The starting design is an antibody Fv directed at a RelE/ParE family toxin of a type II toxin-antitoxin system from Alphaproteobacteria. All structures and binding effects are computed from modelled interfaces, not measured.

Target: MRLRWTPHARADLFRLADFLNEGEPGTGDALLHAMTPVTEQLLAHPRIGPAIGGARIRKWPIAGTPGIFLYMVRDDEILLLRLVPNRSDWQSLL

Starting design: VH: QVQLVQSGAEVKKPGASVKVSCKASGYTFTNKYIHWVRQAPGQGLEWMGYIDPLYDTTKYNEKFKGKATMTSDTSASTAYMELSSLRSDDTAVYYCARDSFYNHYFNYWGQGTTVTVSS VL: DIVMTQSPSTLSASVGDRVTITCKASQSVSKFLAWYQQKPGKAPKLLISDASTLQSGVPSRFSGSGSGTEFTLTISSLQPDDFATYFCQQGYSTPLTFGQGTKLEIK

This is the structural model for those sequences.
């Protein structure tokens, strides 16, 4: 099982880190450094995040941050699609 | 150090167009949205829309669809807003403002650009 | 569109007074409410985010409270520098909307 970042998800990650650093210096950099443990949970339990409606897209929060991964499980990979705000209205921000 | 510097005041006749620029510095331009907010003389603030400069994607307040066009040039760290078919009620101060992608609060604003539309 | 209604429209007060400005949303905006100060000829300045989070460099006499549909901005002891117009803004959903403003006049 491999984890793959779309270009969009990668950009979202850097935006989250930048947001966290503006709130408290160093916290975004710490997240980027520690990202491997955060993603290991998804690799160990690919279907841990509930599916969105009947769609193939799943969501999983990043604990301690305002971010939620949007991802899909395909063949031998987890595809990270987006990293969105942890808000009920996040679709209206996109 | 974050700074948004807008182009200078404009005086236009009805039917003309105007393009306002907003040059950003002090941060990574593609990491934040740029919003446009107008303020007619003696009136309150009105959100016009935003641009995501990373993808050149926009969201417009429906009131300004067809009136405003928002673009950006990432190589110049500059956002633009063009107003078409100007009328006298387009006379206002136009602000650019930065958000953080994760919330829509504006902690940095440009100085404003006054657009005056008169015959 | 979420309509933001401020009250009062104009407020006259003296230095040292405690003043309160109210902002009401036409539907719940959760805690996603900001307050701005604007002086003549200047861009708005963000004072409060997320209903109650004071921005860096803003004097502690400013405070915000509320959630859902009703929010307040309070200045605990009015200073001469606080003469300005104040706006609330919901950050819950687009179109983003502002209140009509409250002009604070120093008596």
């Amino acid at each position: 099982m491999r984890l793959r970042w779309t270009p969009h998800a990668r950009a979202d990650l850097f935006r989250l880190a930048d947001f966290l650093n503006e709130g408290e210096p160093g916290t975004g950099d710490a997240l980027l450094h520690a990202m491997t443990p955060v993603t290991e949970q998804l690799l160990a339990h690919p279907r841990i995040g509930p599916a969105i409606g009947g769609a193939r897209i799943r969501k999983w929060p990043i604990a301690g941050t305002p971010g939620i991964f949007l991802y899909m499980v395909r063949d031998d990979e987890i595809l990270l699609l987006r990293l969105v705000p942890n808000r009920s209205d996040w679709q209206s921000l996109l | 150090q974050v700074q948004l510097v807008q182009s200078g005041a404009e005086v236009k006749k009805p039917g003309a167009s105007v393009k306002v620029s907003c040059k950003a510095s002090g941060y990574t331009f593609t990491n934040k949205y740029i919003h446009w907010v107008r303020q007619a003389p003696g009136q309150g603030l009105e959100w016009m829309g935003y641009i995501d400069p990373l993808y050149d994607t926009t969201k417009y307040n429906e009131k300004f669809k067809g009136k405003a066009t928002m673009t950006s040039d990432t190589s110049a760290s500059t956002a633009y807003m063009e107003l078409s078919s100007l009328r006298s009620d387009d006379t206002a101060v136009y602000y650019c403002a930065r958000d953080s992608f994760y919330n829509h609060y504006f902690n940095y604003w440009g100085q404003g650009t006054t657009v005056t539309v008169s015959s | 569109d979420i309509v933001m209604t401020q009250s009062p429209s104009t407020l006259s007060a003296s230095v040292g007074d405690r003043v309160t400005i109210t902002c009401k949303a036409s539907q719940s905006v959760s805690k996603f409410l900001a307050w701005y100060q604007q002086k003549p000829g200047k861009a708005p300045k963000l004072l409060i985010s997320d209903a109650s989070t004071l921005q860096s460099g803003v004097p502690s006499r400013f405070s915000g409270s509320g959630s859902g549909t009703e929010f307040t901005l309070t200045i605990s002891s009015l200073q001469p520098d606080d003469f300005a117009t104040y706006f609330c803004q919901q950050g819950y959903s687009t179109p983003l909307t502002f209140g009509q403003g409250t002009k604070l006049e120093i008596k």

The prefixes H: and L: mark the heavy and light chains, each numbered sequentially. Target residues have no prefix.

The heavy chain lies against a target helix, with salt bridges from H:D52 to R15, H:K32 to D18 and E22, and H:R98 to E22. In CDR-H3, H:Y102 sits among the nonpolar L16, F19, P66, V84 and P85. The light chain meets the loop around R87.

## Mutant 1

H:K32N/H:K59L replaces the CDR-H1 lysine paired with D18 and E22, and a CDR-H2 lysine grazing S92. Predicted affinity falls far below that of the starting design, the initial reference. No reliable pose emerges. Lost charge pairing may contribute, although neither change is isolated.

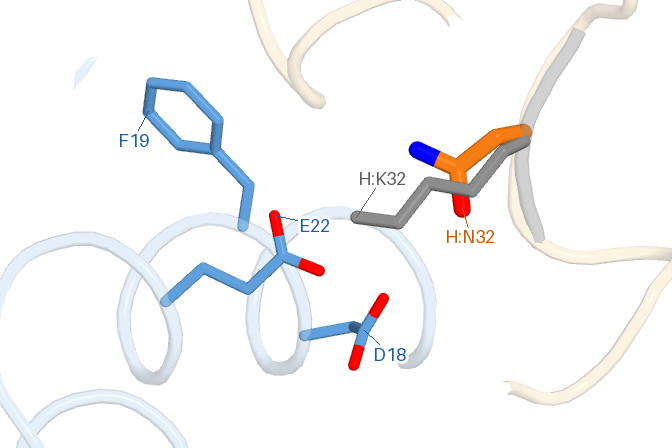
H:K32N overlaid on the reference pose near D18, F19 and E22, with the old side chain gray, the new one orange and target residues blue. The close-ups each come from a single predicted structure, whose polar contacts are dashed; the text counts only contacts that most of the models share.

## Mutant 2

H:Y33M/H:D52S/H:L54V/L:F32L alters the R15 partners H:D52 and H:L54, the marginally engaged H:Y33, and L:F32, which rests on R87. The modelled interaction suffers greatly. The binder's placement is uncertain, plausibly because R15 loses its counter-charge and R87 an aromatic neighbor.

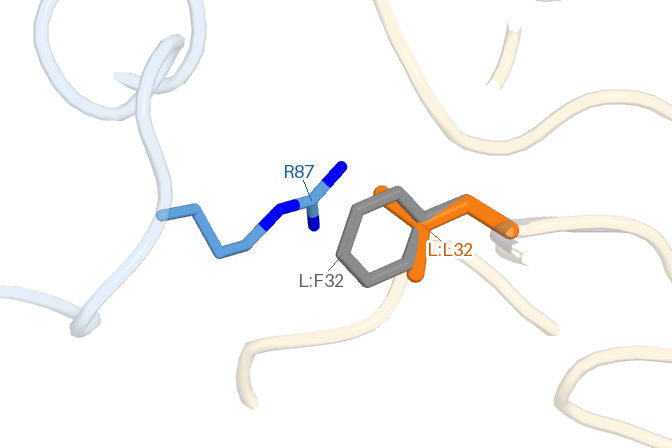
L:F32L overlaid on the reference pose beside R87.

## Mutant 3

H:N31Y/H:N103S replaces lightly engaged asparagines, the first near R15 and D18, the second near F19 and R87. Modelled in complex, this mutant seems a stronger binder and becomes the reference. H:Y31 lies against R15 and D18, while H:S103 stays marginal and H:H104 moves from L93 to R87. The larger ring may cover the helix better, but either change could be responsible.

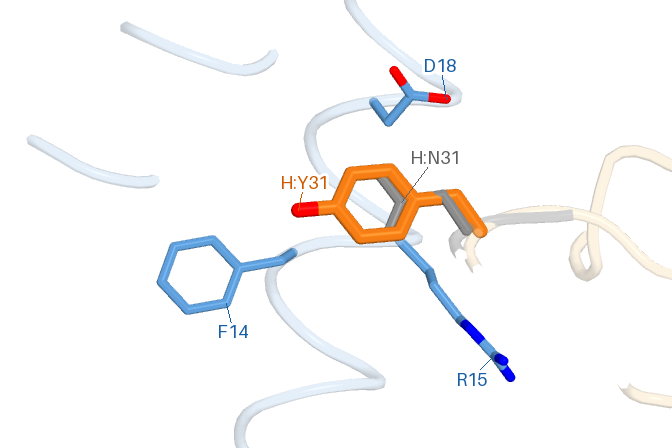
H:N31Y beside F14, R15 and D18.

## Mutant 4

H:Y31E/H:Y55A/H:S100A/L:S93V changes that new tyrosine, the residues contacting H8 and F19, and a serine skimming D89. It is predicted to underperform the reference by a wide margin. There is no dependable pose, but the alanines probably sacrifice packing, and glutamate may repel D18.

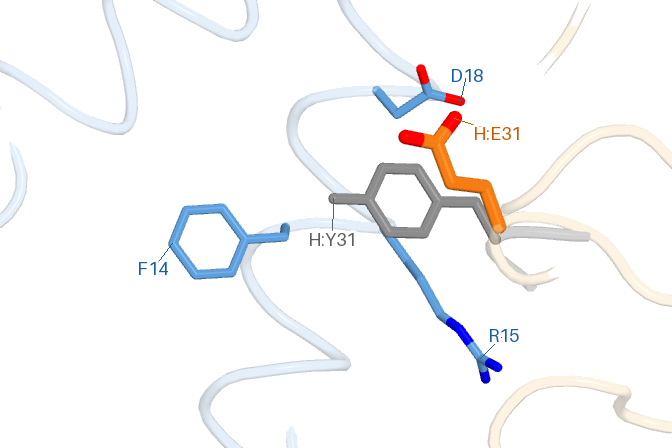
H:Y31E overlaid on the reference pose near F14, R15 and D18.

## Mutant 5

H:K32Y/H:N107K/L:F32Y alters the lysine bridging D18 and E22, a CDR-H3 residue without steady contact, and the ring on R87. Predicted affinity improves, making this the reference. H:Y32 lies against D18 and hydrogen-bonds to it, while L:Y32 hydrogen-bonds to N86. A charge at H:32 thus appears dispensable here, perhaps because tyrosine offers both surface and a polar tip.

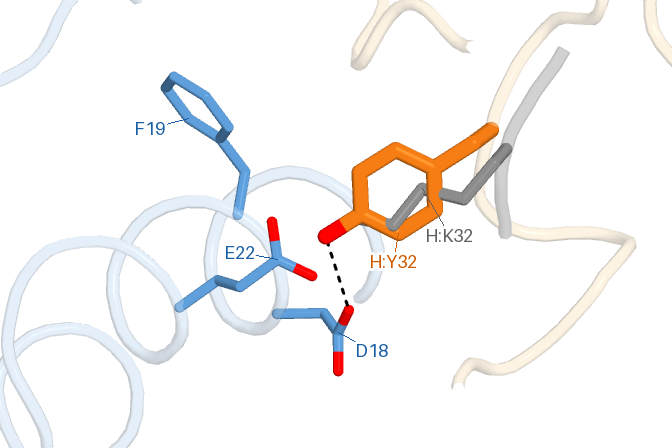
H:K32Y beside D18, F19 and E22.

## Mutant 6

H:Y102L/H:H104E replaces the tyrosine in the nonpolar patch, which also hydrogen-bonds to the D12 and L83 backbones, and the histidine bonded to R87. The computed interaction suffers severely. No pose is well defined. Leucine lacks tyrosine's reach and hydroxyl, a likely cost, though the glutamate may also matter.

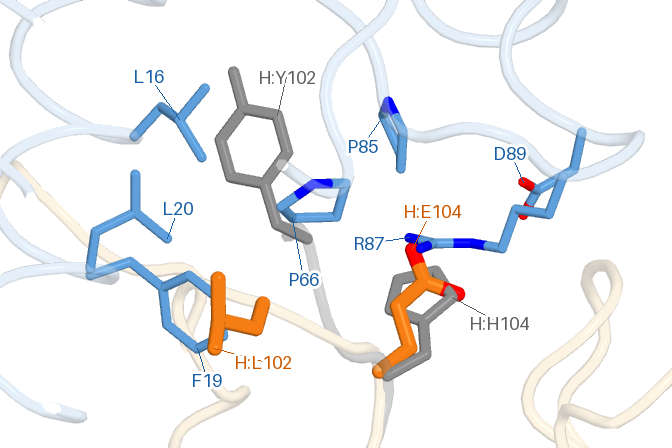
H:Y102L/H:H104E overlaid on the reference pose near L16, F19, P85 and R87.

## Mutant 7

H:Y33F/H:Y55W/H:S100M/L:Y32W removes a hydroxyl from a ring brushing R15 and enlarges the residues contacting H8, F19 and N86. In the model, this mutant appears a far weaker binder. It has no trustworthy pose, so crowding by the bulkier side chains is only a guess.

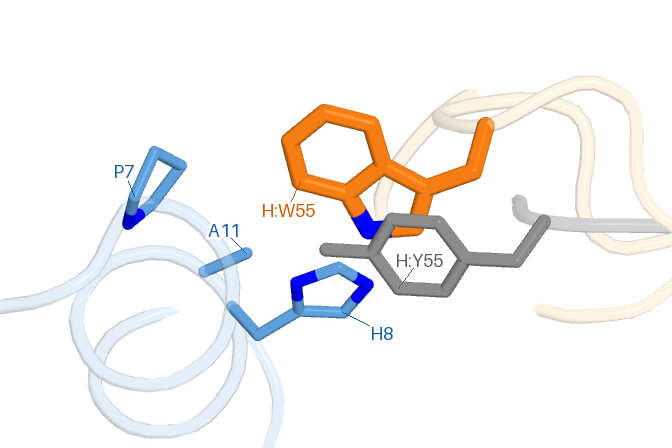
H:Y55W beside P7, H8 and A11.

## Mutant 8

H:Y31N/H:D99S/L:T53S/L:Y92S restores asparagine beside R15 and D18, changes two residues lacking steady contacts, and removes a CDR-L3 ring from R87 and S88. It is predicted to outperform the reference and replaces it. H:N31 hydrogen-bonds to D18, so tyrosine is apparently unnecessary there. The L:S92 backbone bonds to R87 and S92, and H:K59 reaches L94. The smaller serine may let CDR-L3 settle closer, although its effect is not isolated.

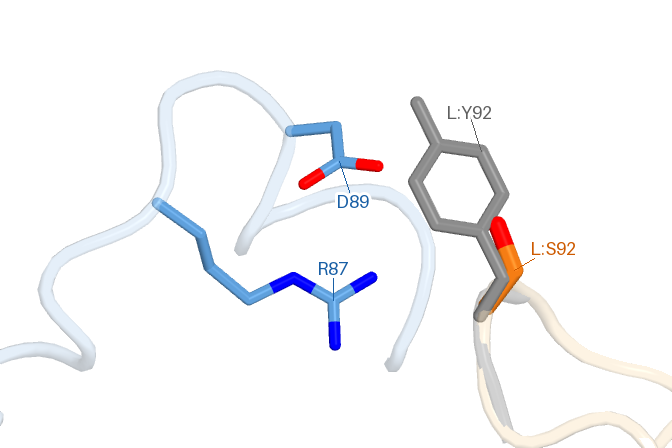
L:Y92S near R87 and D89, with the previous binder overlaid on the new pose.

## Mutant 9

H:Y102D/H:H104L/L:S92Y/L:T94G changes the central tyrosine, the histidine now on L93, the serine bonded to R87 and S92, and a threonine holding S92 and L93. Predicted affinity drops sharply. H:D102 keeps only L16 and P85, and L:G94 scarcely reaches the target, whereas H:L104 retains L93 and L:Y92 retains R87. A carboxylate probably suits the nonpolar patch poorly.

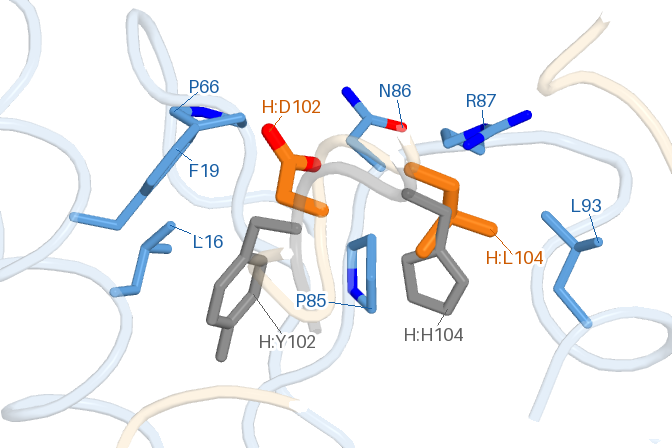
H:Y102D/H:H104L near L16, F19, P85 and L93.

## Mutant 10

H:L54E/H:Y55D/L:G91L replaces the CDR-H2 residues lying on R15 and H8, and the glycine whose backbone bonds to R87. The predicted interaction suffers heavily. No convincing pose results. Acids may not compensate for lost packing, even beside arginine, and leucine may not fit the glycine's space.

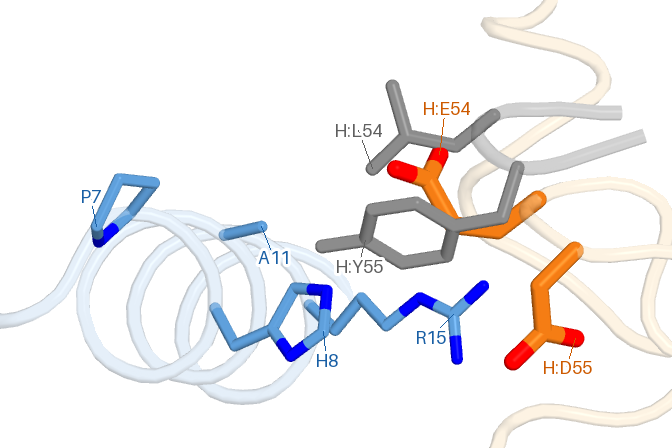
H:L54E/H:Y55D near P7, H8, A11 and R15.

## Mutant 11

H:R98N/H:Y108R/L:T94N alters the arginine paired with E22, a tyrosine grazing E22, and the threonine on S92 and L93. As modelled, the mutant seems a much weaker binder. Neither new heavy-chain residue holds a steady contact, and the L:N94 backbone bonds to D89 instead. Losing both the salt bridge and the threonine's grip could explain this.

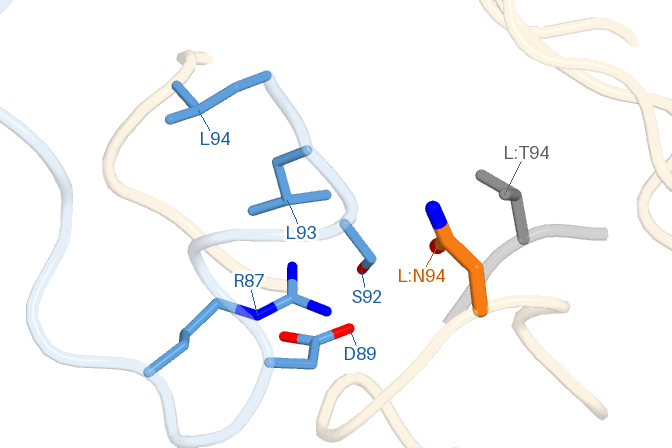
L:T94N near D89, S92 and L93.

## Mutant 12

H:Y55E/H:K107R/L:Y32F changes the ring on H8, an unengaged lysine, and the tyrosine now resting on R87. It is predicted to fall well short of the reference. H:E55 keeps H8 and forms a salt bridge with R82, H:R107 pairs with E22, and L:F32 merely brushes N86. Repulsion between H:E55 and nearby D12, together with lost contacts at L94, may outweigh the gains.

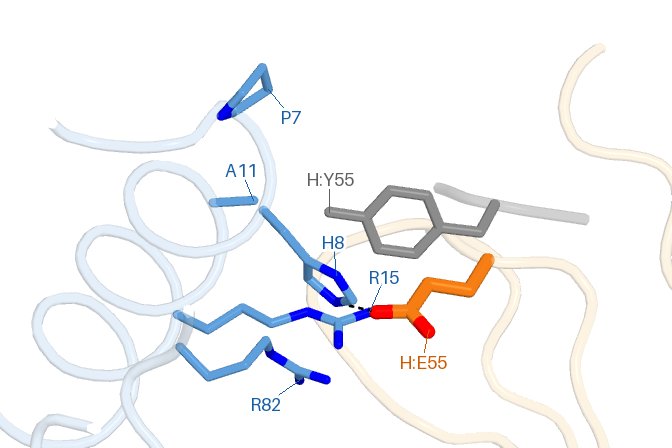
H:Y55E near H8, R15 and R82.

## Mutant 13

H:Y55E/H:H104R/H:K107R repeats the heavy-chain changes just described and replaces the histidine on L93. Predicted affinity is again greatly diminished. The pose shifts and H:K59 releases L94, though H:E55 bonds to H8 and H:R107 to E22. H:R104 pairs with D89 but presses against the like-charged R87, a probable penalty.

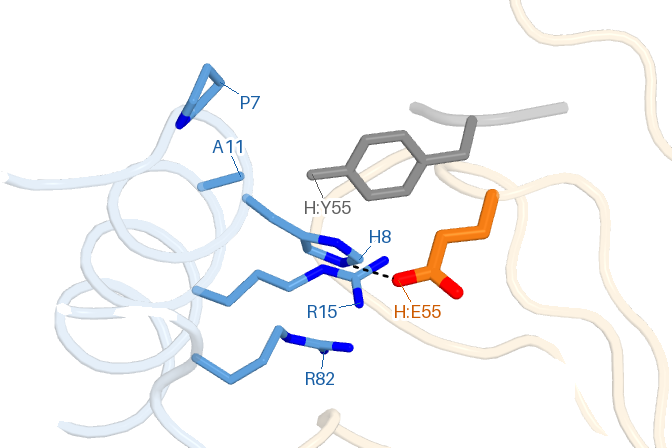
H:Y55E beside P7, H8, A11 and R82.

## Mutant 14

H:R98H/H:H104Y/L:Y32E changes residues contacting E22, L93 and R87, respectively. The modelled interaction suffers badly. In a shifted pose, H:Y104 bonds to R87, but H:H98 and L:E32 disengage. Histidine, shorter and mostly neutral, probably cannot replace arginine at E22.

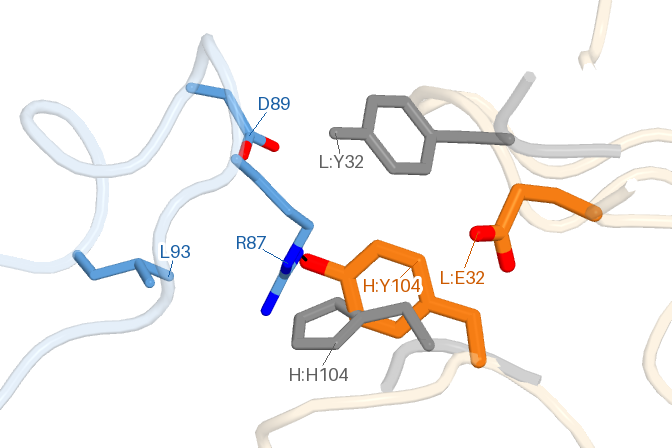
H:H104Y/L:Y32E near R87, D89 and L93.

## Mutant 15

H:L54V/H:F101I/H:Y102F/H:S103N alters the leucine on R15, the phenylalanine against V84, P85, W90 and L94, the central tyrosine, and the serine on F19. The model suggests a weaker binder. H:V54 and H:N103 keep their partners, while H:I101 contacts R15 instead. H:F102 preserves most packing but loses the bonds to the D12 and L83 backbones. The retained ring may explain why this decline is milder than those involving leucine or aspartate at H:102.

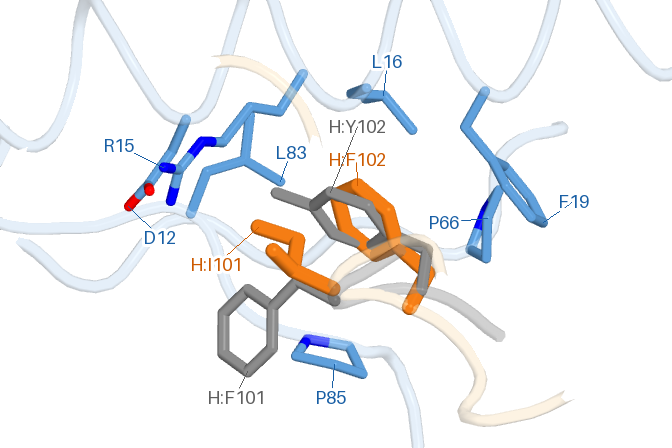
H:F101I/H:Y102F near D12, R15, F19, L83 and P85.

## The final design

Mutant 8 is the best overall and is predicted to bind far better than the start. It carries H:K32Y/H:D99S/H:N103S/H:N107K/L:F32Y/L:T53S/L:Y92S.

Final sequence: VH: QVQLVQSGAEVKKPGASVKVSCKASGYTFTNYYIHWVRQAPGQGLEWMGYIDPLYDTTKYNEKFKGKATMTSDTSASTAYMELSSLRSDDTAVYYCARSSFYSHYFKYWGQGTTVTVSS VL: DIVMTQSPSTLSASVGDRVTITCKASQSVSKYLAWYQQKPGKAPKLLISDASSLQSGVPSRFSGSGSGTEFTLTISSLQPDDFATYFCQQGSSTPLTFGQGTKLEIK

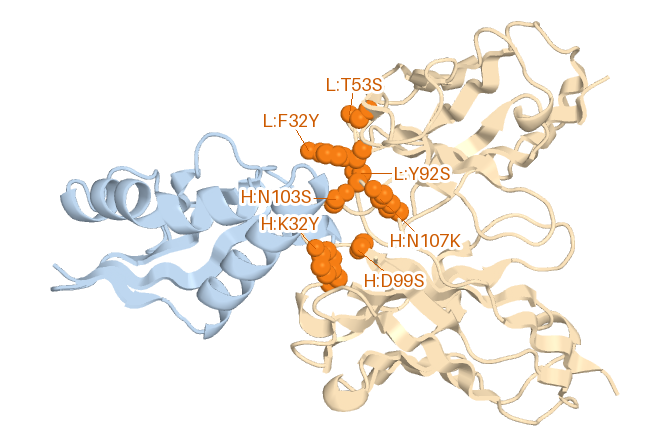
The final complex, with the target pale blue, the binder pale orange and side chains that differ from the start as orange spheres.

Because every mutant combines changes, preferences at single positions are inferences. The predictions favor an aromatic CDR-H3 core, with H:F101 against W90 and its neighbors, and H:Y102 filling the nonpolar patch while bonding to the target backbone. Along the helix, they favor charge pairing by H:D52 and H:R98, packing by H:L54 and H:Y55, and tyrosine at H:32. From R87 to L94, they favor tyrosine at L:32, small residues at L:91 and L:92, threonine at L:94 and histidine at H:104. They disfavor acids in place of interface tyrosines, removal of the H:D52 or H:R98 salt bridges, and new charges near like charges, even when these also form a salt bridge.